Engineer: Which surface does this minibinder cover on its target, the GreA/GreB transcription elongation factor C-terminal domain-containing protein from Chitinophagaceae?

The target sequence is MKSIKNNAAIMLATNDYDLILANIRQATGPITFNQKDAAELEAELKKAKVVPIENLPGDVVRLDSKVTVRDDESTKMLDLTVVIPSKADLKKKMISVLSPIGTALLGYRKGQQISWRVPSGNKMFTIMEVSNPSA

The starting binder, 85 residues long, is SPFRKLMYYLERAIEEAESEEERRKYERIYRAYRRAYEERVEEIRREARSPEEERRLINKFERDLFEIAFLLGALPAVEPREALQ

Predicted starting complex, target first:
């Protein structure tokens, strides 16, 4: 994982924390390339501030959030939905929370920037919108 | 096109895989992206109101797929901009 959220603890709803942790544990066997990312995510989860859903701000990226990110260099917008791995669907742009970008988005809010390391350097993304499910 | 470049990089990743697990990973990714592209393009062709709208929607989806593949770590460490130029 190549995000810059290095010091601050993120906030997570209790149910999301439990689901993400369970999915990390289930994924470690057959997913060789994600094993290092899973360990980093698990370490970040241990530092997370876990709260009841009613105490979580409504614009925090969580499971099933629809997120619009802007590539700050190109200004192109990309809409993603952050989900558990079993719900991942490329046609619908539903991406796993265990993926590098999914883990980088988790716990952030509208207006925040994340940094993403690519071979040519760092790319900066800004969270432009967060829409959380009503049902 | 961005989609042909995406498929090319996945084919290279399959050929250059260092383990059977890595090769199977890229093969699954290849099939998933091809299927997603074909299905979405078919939907767009049925729903688009003009050839111009069709082209615009397909182009956007191709770019989104490439960006998603990159952001998910589905491609080898190859910068998409370098690959397209």
């Amino acid at each position: 994982m190549k995000s810059i959220k290095n010091n601050a603890a993120i906030m997570l709803a209790t149910n999301d924390y439990d689901l993400i942790l369970a999915n990390i544990r289930q994924a470690t066997g057959p997913i060789t390339f994600n094993q290092k990312d899973a360990a980093e995510l698990e370490a970040e989860l241990k530092k997370a501030k876990v709260v009841p859903i009613e105490n979580l701000p409504g614009d925090v990226v969580r499971l099933d959030s629809k997120v619009t990110v802007r590539d700050d260099e190109s200004t192109k917008m990309l809409d993603l939905t952050v989900v558990i791995p079993s719900k991942a669907d490329l046609k619908k742009k539903m991406i796993s929370v265990l993926s590098p970008i999914g883990t980088a988005l988790l716990g952030y809010r509208k207006g925040q920037q994340i940094s993403w390391r690519v071979p040519s350097g760092n790319k900066m993304f800004t969270i432009m919108e967060v829409s959380n499910p009503s049902a | 096109s961005p989609f042909r470049k995406l498929m090319y990089y996945l084919e290279r990743a399959i050929e250059e895989a260092e383990s059977e697990e890595e090769r199977r990973k890229y093969e699954r990714i290849y099939r998933a992206y091809r299927r997603a592209y074909e299905e979405r393009v078919e939907e767009i062709r049925r729903e688009a109101r003009s050839p111009e709208e069709e082209r615009r929607l397909i182009n956007k989806f191709e770019r989104d797929l490439f960006e998603i593949a990159f952001l998910l770590g589905a491609l080898p460490a190859v910068e998409p901009r370098e690959a397209l130029q």

Analyst: Its second and third helices lie across target strands and short helices. The target offers a hydrophobic patch, including Leu78, Ile95, Ile101, Trp116 and Phe125, bordered by Leu90, Lys91 and Lys93. All structures and outcomes here are computed predictions, not measurements. Each candidate edits the working design, meaning the best binder so far, and is compared with it.

Engineer: Binder Ala77 sits in a loop with no stable target contact. What does Ala77Val do?

Analyst: It is predicted to be tolerated, and the working design stays. Valine only grazes target Pro119, probably too lightly to matter.

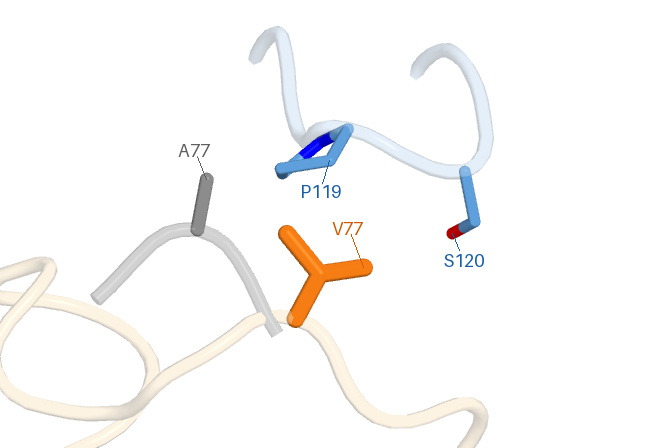
Ala77Val beside target Pro119 and Ser120, with the old side chain gray, the new one orange and target residues blue. Throughout, dashed lines are the polar contacts of just the one model drawn; the description keeps to bonds found in a majority of the models.

Engineer: What about Arg40Trp, Phe70Trp and Glu79Asn together? Arg40 in helix 2 touches target Lys91, Phe70 in helix 3 touches target Pro119, and loop residue Glu79 has no regular partner.

Analyst: The modelled interface deteriorates. The binder has no reliable placement, so contacts cannot show which edit is responsible.

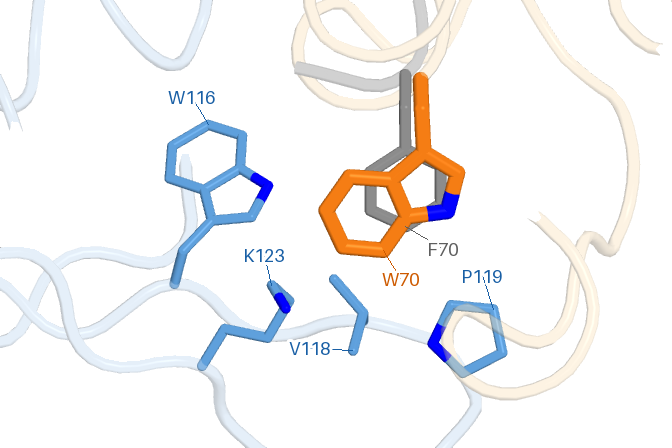
Phe70Trp, overlaid on the earlier pose, with target Trp116, Val118, Pro119 and Lys123.

Engineer: And Arg40Gly alone, removing that side chain from against target Lys91?

Analyst: The modelled interface improves, and Gly40 enters the working design. Glycine hardly reaches Lys91, and binder Glu43 loses its salt bridge to it. Those losses don't explain the gain, though removing a positive charge beside a lysine may help.

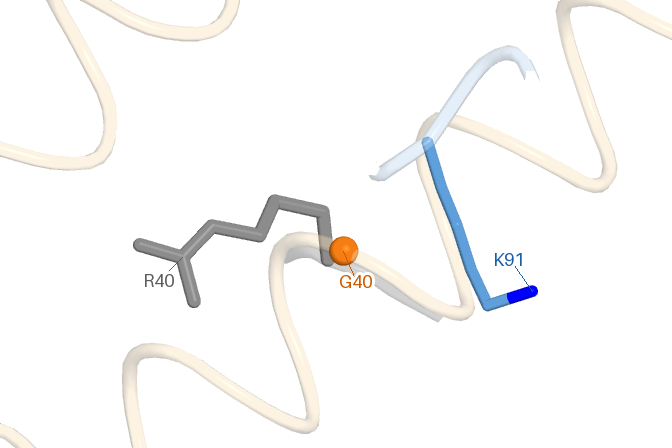
Arg40Gly next to target Lys91.

Engineer: Asp64 in helix 3 rests against target Lys93 and forms a salt bridge with it. How does Asp64Asn fare?

Analyst: It is predicted to be severely damaging, leaving the pose uncertain. Asparagine is nearly the same size but neutral, which suggests that the negative charge is what counts.

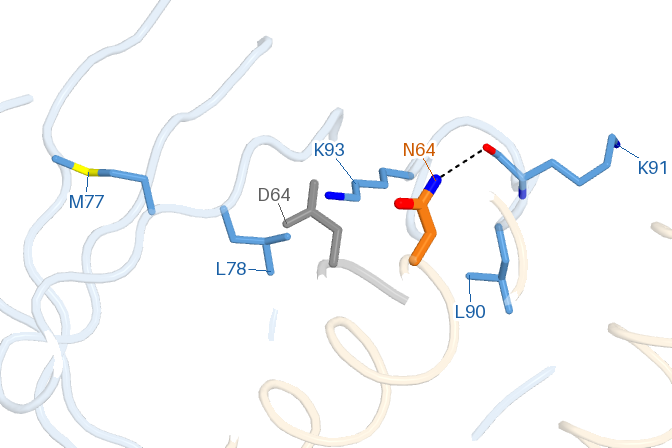
Asp64Asn with target Met77, Leu78 and Lys93.

Engineer: Another candidate combines Arg28Ile, Tyr33Trp and Phe61Asp. In helix 2, Arg28 grazes target Pro30 and Tyr33 meets target Leu90. In helix 3, Phe61 lies against target Lys91.

Analyst: The modelled interface deteriorates sharply, and no dependable pose emerges. Swapping an aromatic ring for a charge at 61 could spoil packing, but the edits aren't separated.

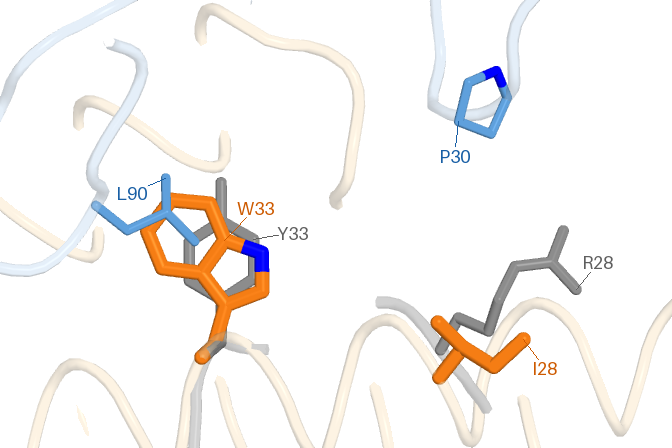
Tyr33Trp and Arg28Ile with target Pro30 and Leu90.

Engineer: Leu72 in helix 3 contacts target Ile95 and Ile101. What happens with Leu72Asn?

Analyst: That is predicted to be highly advantageous, and it is carried forward. Asn72 hydrogen-bonds to target Ser99 and the Ile101 backbone while fitting against Pro100 and Ile101. Binder Ile68 now reaches Ile101 too. The amide probably satisfies polar groups at the edge of the hydrophobic patch, which leucine cannot do.

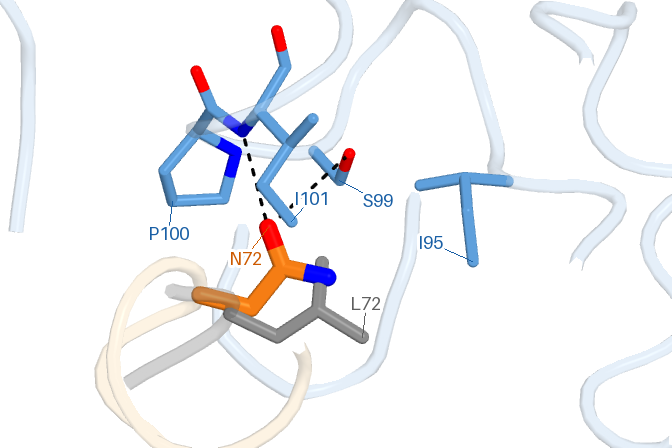
Leu72Asn among target Ile95, Ser99, Pro100 and Ile101.

Engineer: How about Ile68Thr, Phe70Tyr and Arg81Pro? Ile68 in helix 3 touches target Leu78, Lys93, Ile95 and Ile101, Phe70 now meets target Val118, and Arg81 in helix 4 forms a salt bridge with target Glu73.

Analyst: Together they are predicted to be very damaging. The binder shifts, with Thr68 against target Leu90 and Ile95, Tyr70 against target Phe125, and Pro81 without a lasting contact. Reduced hydrophobic packing and the missing salt bridge may both contribute.

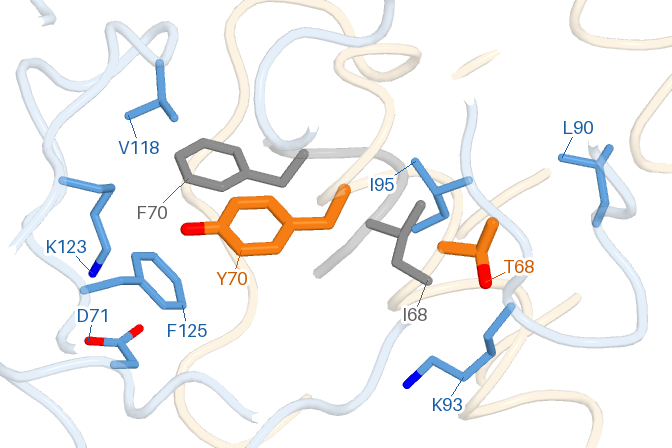
Ile68Thr and Phe70Tyr with target Leu90, Ile95, Val118 and Phe125.

Engineer: Take Ala36Leu, Leu71Gly and Glu79Leu. Ala36 in helix 2 sits against target Leu90 and Lys91. Leu71 in helix 3 contacts target Ile101, Trp116 and Phe125, and its backbone hydrogen-bonds to Trp116. Glu79 now touches and hydrogen-bonds to target Ser120.

Analyst: The modelled interface deteriorates greatly, with no trustworthy placement. Glycine would leave a hydrophobic site empty and could loosen the helix, although either new leucine might also hurt.

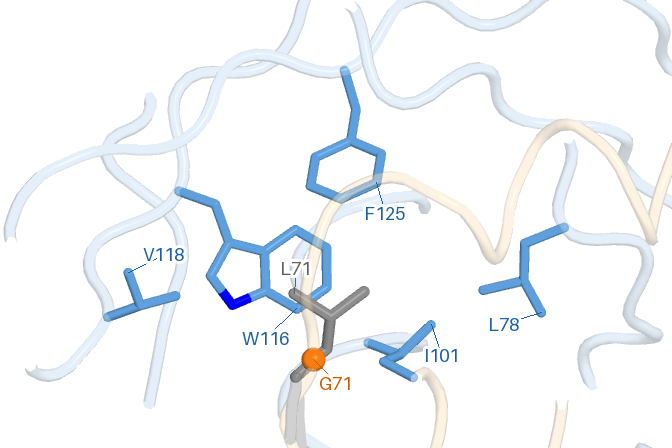
Leu71Gly, overlaid on the earlier pose, with target Ile101, Trp116 and Phe125.

Engineer: Leu65 in helix 3 leans on target Leu90. What does Leu65Val give?

Analyst: A large deterioration of the modelled interface. Valine makes no consistent target contact. Its shorter reach and weaker preference for helices are plausible causes, since the lost contact alone hardly explains so large an effect.

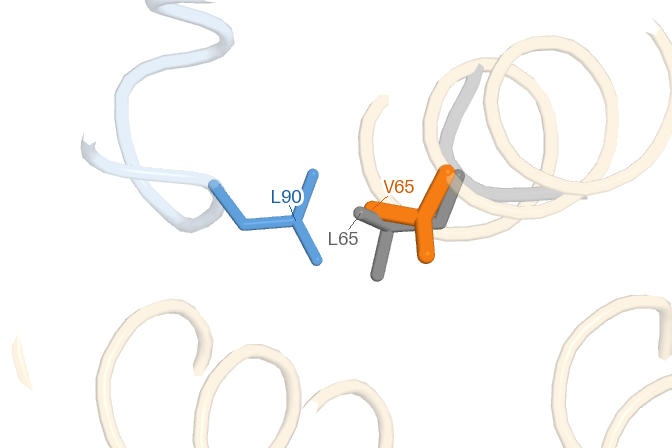
Leu65Val near target Leu90.

Engineer: Suppose Leu65Tyr, Phe70Tyr and Leu71Phe come together. On the target, the old residues meet Leu90, Val118 and the Ile101, Trp116 and Phe125 cluster, respectively.

Analyst: This candidate is predicted to be strongly damaging, and its pose is unresolved. Larger side chains may crowd the interface, but no single edit can be blamed.

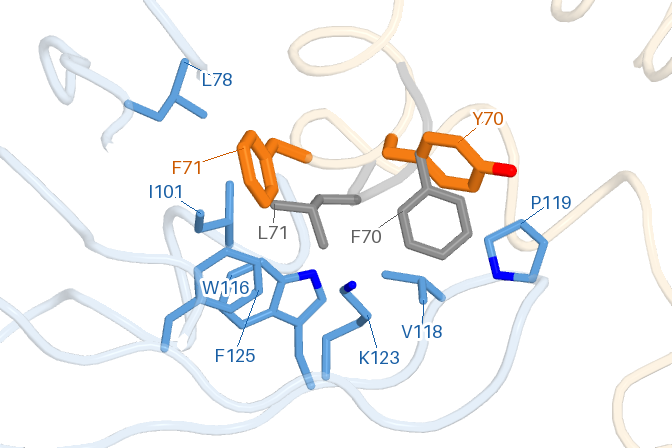
Leu71Phe and Phe70Tyr with target Ile101, Trp116, Val118 and Phe125.

Engineer: And Ile68Val, at the position touching target Leu78, Lys93, Ile95 and Ile101?

Analyst: The modelled interface deteriorates. Valine keeps Leu78 and Ile95 but loses the others, and binder Leu65 leaves target Leu90. New contacts elsewhere apparently don't compensate for a less completely filled site.

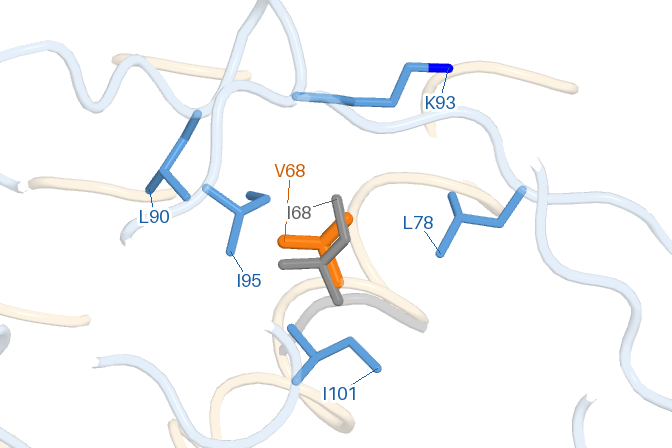
Ile68Val among target Leu78, Lys93, Ile95 and Ile101.

Engineer: What of Glu67Ile, Glu79Asp and Arg81Asp? Glu67 in helix 3 touches target Leu78 and lies near the like-charged target Asp71. Glu79 hydrogen-bonds to target Ser120, and Arg81 pairs with target Glu73.

Analyst: The combination is predicted to be advantageous, so all three join the working design. Ile67 meets target Phe125, binder Asp79 keeps the Ser120 bond, and Asp81 forms a salt bridge with target Lys123, despite lying near target Asp71 and Glu73. Binder Phe70 also gains target Trp116. Trading repulsion for hydrophobic contact at 67 may help, but that edit isn't isolated.

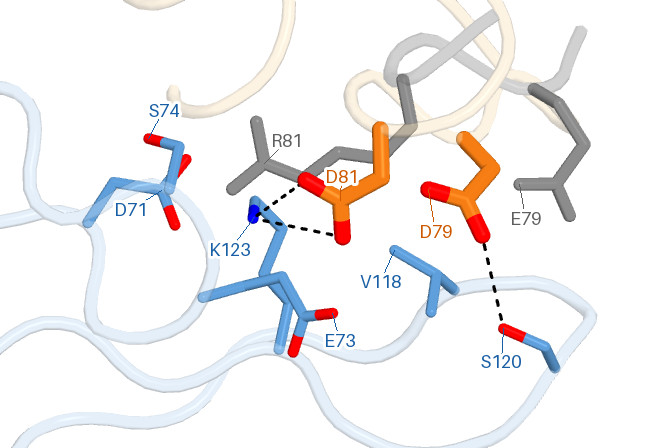
Arg81Asp and Glu79Asp with target Asp71, Glu73, Ser120 and Lys123.

Engineer: Consider Lys25Glu, Ala36Gly and Asp81Lys. Lys25 in helix 2 has no settled contact, Ala36 touches target Leu90 and Lys91, and Asp81 has that bridge to target Lys123.

Analyst: They are predicted to be damaging. Glu25 reaches target Pro30 and Phe33, but Gly36 only skims its partners and Lys81 has none. Binder Leu65, Ile67 and Phe70 each lose packing too, so the losses seem to outweigh the gains.

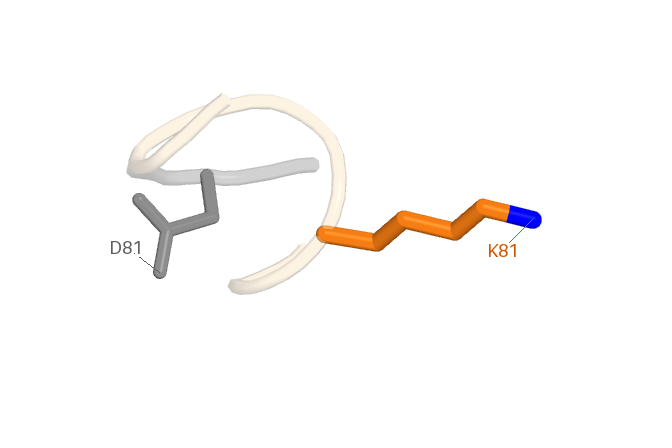
Asp81Lys, with the old binder overlaid on the new pose and no target residue near enough to draw.

Engineer: What if Asp81His alone replaces that partner of target Lys123?

Analyst: The modelled interface holds about level, and Asp81 stays. Histidine touches and hydrogen-bonds to target Asp71, Glu73 and Lys123, while binder Asp79 takes over the salt bridge. One polar network appears to substitute for another.

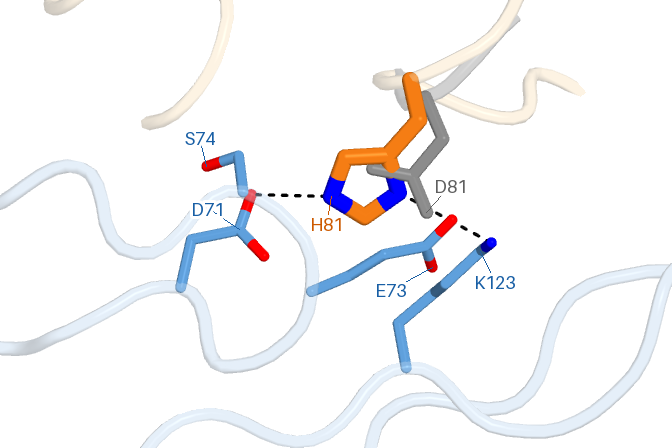
Asp81His with target Asp71, Glu73 and Lys123.

Engineer: Binder Arg28 now has no persistent target contact. How does Arg28Met do?

Analyst: It is predicted to be tolerated, but isn't carried forward. Methionine just brushes target Ile31, suggesting a peripheral position.

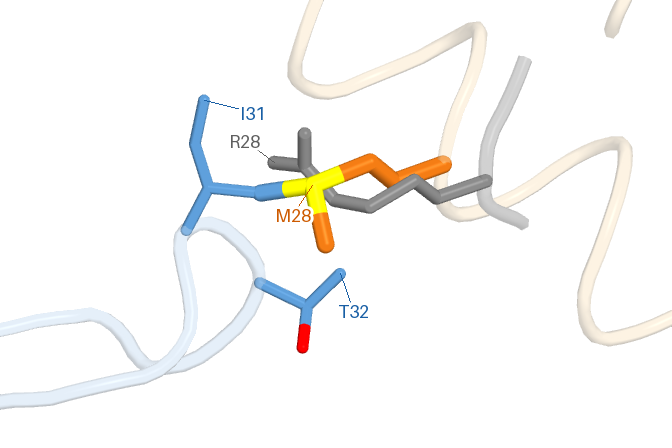
Arg28Met near target Ile31 and Thr32.

Engineer: Binder Phe70 currently contacts target Trp116, Val118 and Lys123. What about Phe70Trp by itself?

Analyst: The modelled interface neither improves nor deteriorates appreciably, so Phe70 remains. Tryptophan keeps those partners and adds target Met1 and Phe125, while binder Asp79 loses its bond to target Ser120. There seems to be room for a larger ring, without net benefit.

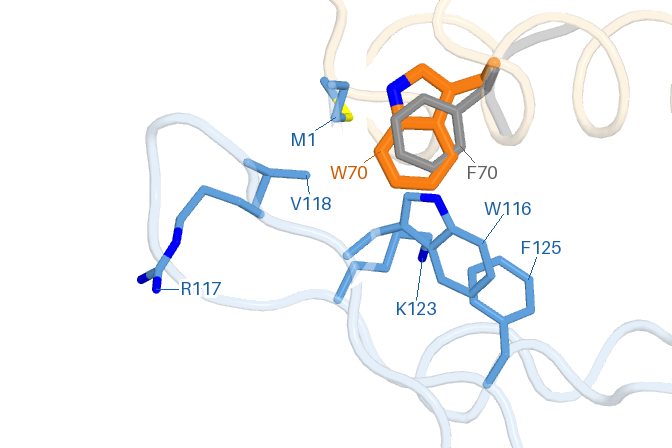
Phe70Trp with target Met1, Trp116, Val118, Lys123 and Phe125.

Engineer: And Glu39Tyr, Leu71Met and Asp79Tyr? Glu39 in helix 2 forms a salt bridge with target Lys91, Leu71 sits among target Ile101, Trp116 and Phe125, and binder Asp79 bonds to target Ser120.

Analyst: Here the modelled interface deteriorates. Met71 preserves leucine's contacts, but Tyr39 touches Lys91 without a salt bridge, and Tyr79 merely grazes target Pro119. Binder Ile67 and Phe70 also lose packing. The missing polar contacts may matter, though methionine's share is unknown.

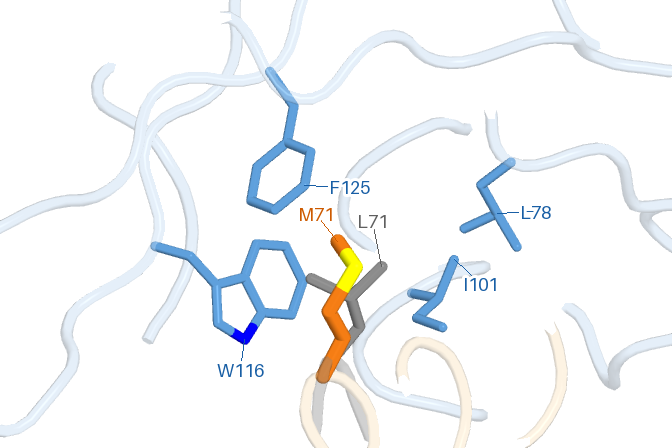
Leu71Met among target Leu78, Ile101, Trp116 and Phe125.

Engineer: What does Ile68Thr do alone, where isoleucine meets target Leu78, Lys93, Ile95 and Ile101?

Analyst: It is predicted to be damaging. Threonine makes only faint contact with target Leu78, Leu80, Leu90 and Ile95, and binder Leu65 loses Leu90. As with valine, a smaller side chain probably underfills the site.

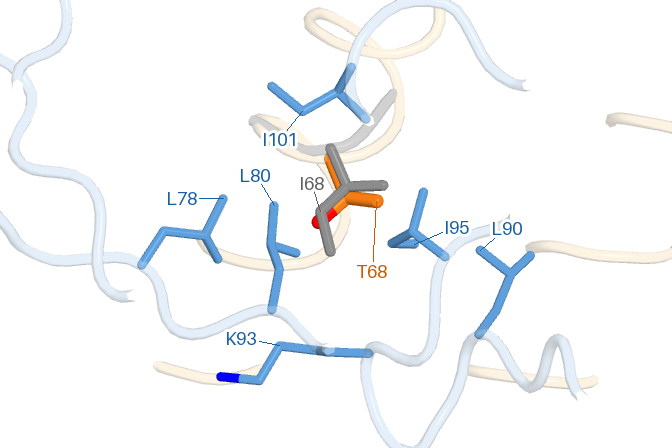
Ile68Thr with target Leu78, Leu80, Leu90 and Ile95.

Engineer: Which design comes out best overall?

Analyst: The one carrying Arg40Gly, Glu67Ile, Leu72Asn, Glu79Asp and Arg81Asp. Its modelled interface is greatly improved over the start and is confidently predicted.

Its sequence is SPFRKLMYYLERAIEEAESEEERRKYERIYRAYRRAYEEGVEEIRREARSPEEERRLINKFERDLFIIAFLNGALPAVDPDEALQ

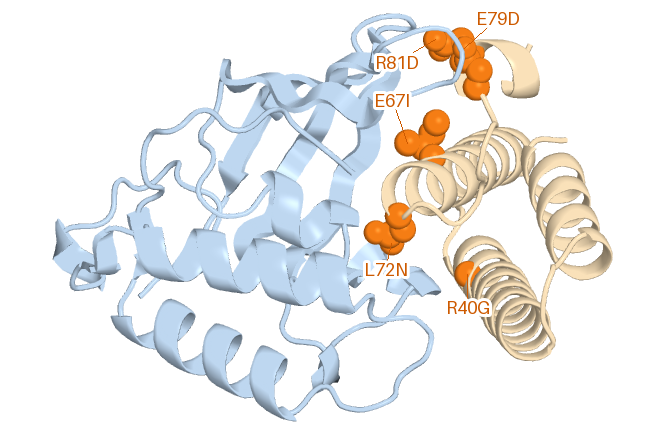
The whole final complex, with the target pale blue, the binder pale orange and side chains that differ from the start as orange spheres.

Engineer: So what does this target want from a binder?

Analyst: The predictions favor an interface carried by helix 3, with hydrophobic packing flanked by specific polar contacts. Single edits support a negative charge at 64 facing target Lys93, leucine at 65 reaching target Leu90, isoleucine at 68 filling the hydrophobic patch, and asparagine at 72 bonding to target Ser99 and the Ile101 backbone. In helix 2, glycine is preferred to arginine at 40.

Position 70 accepts phenylalanine or tryptophan, and 81 accepts aspartate or histidine beside target Lys123. Support for Ile67, Leu71 and a hydrogen-bonding residue at 79 is less direct, coming from contacts and combined edits.

The predictions argue against neutralizing binder Asp64, shortening Leu65 or Ile68, returning to leucine at 72, or enlarging several helix 3 side chains at once.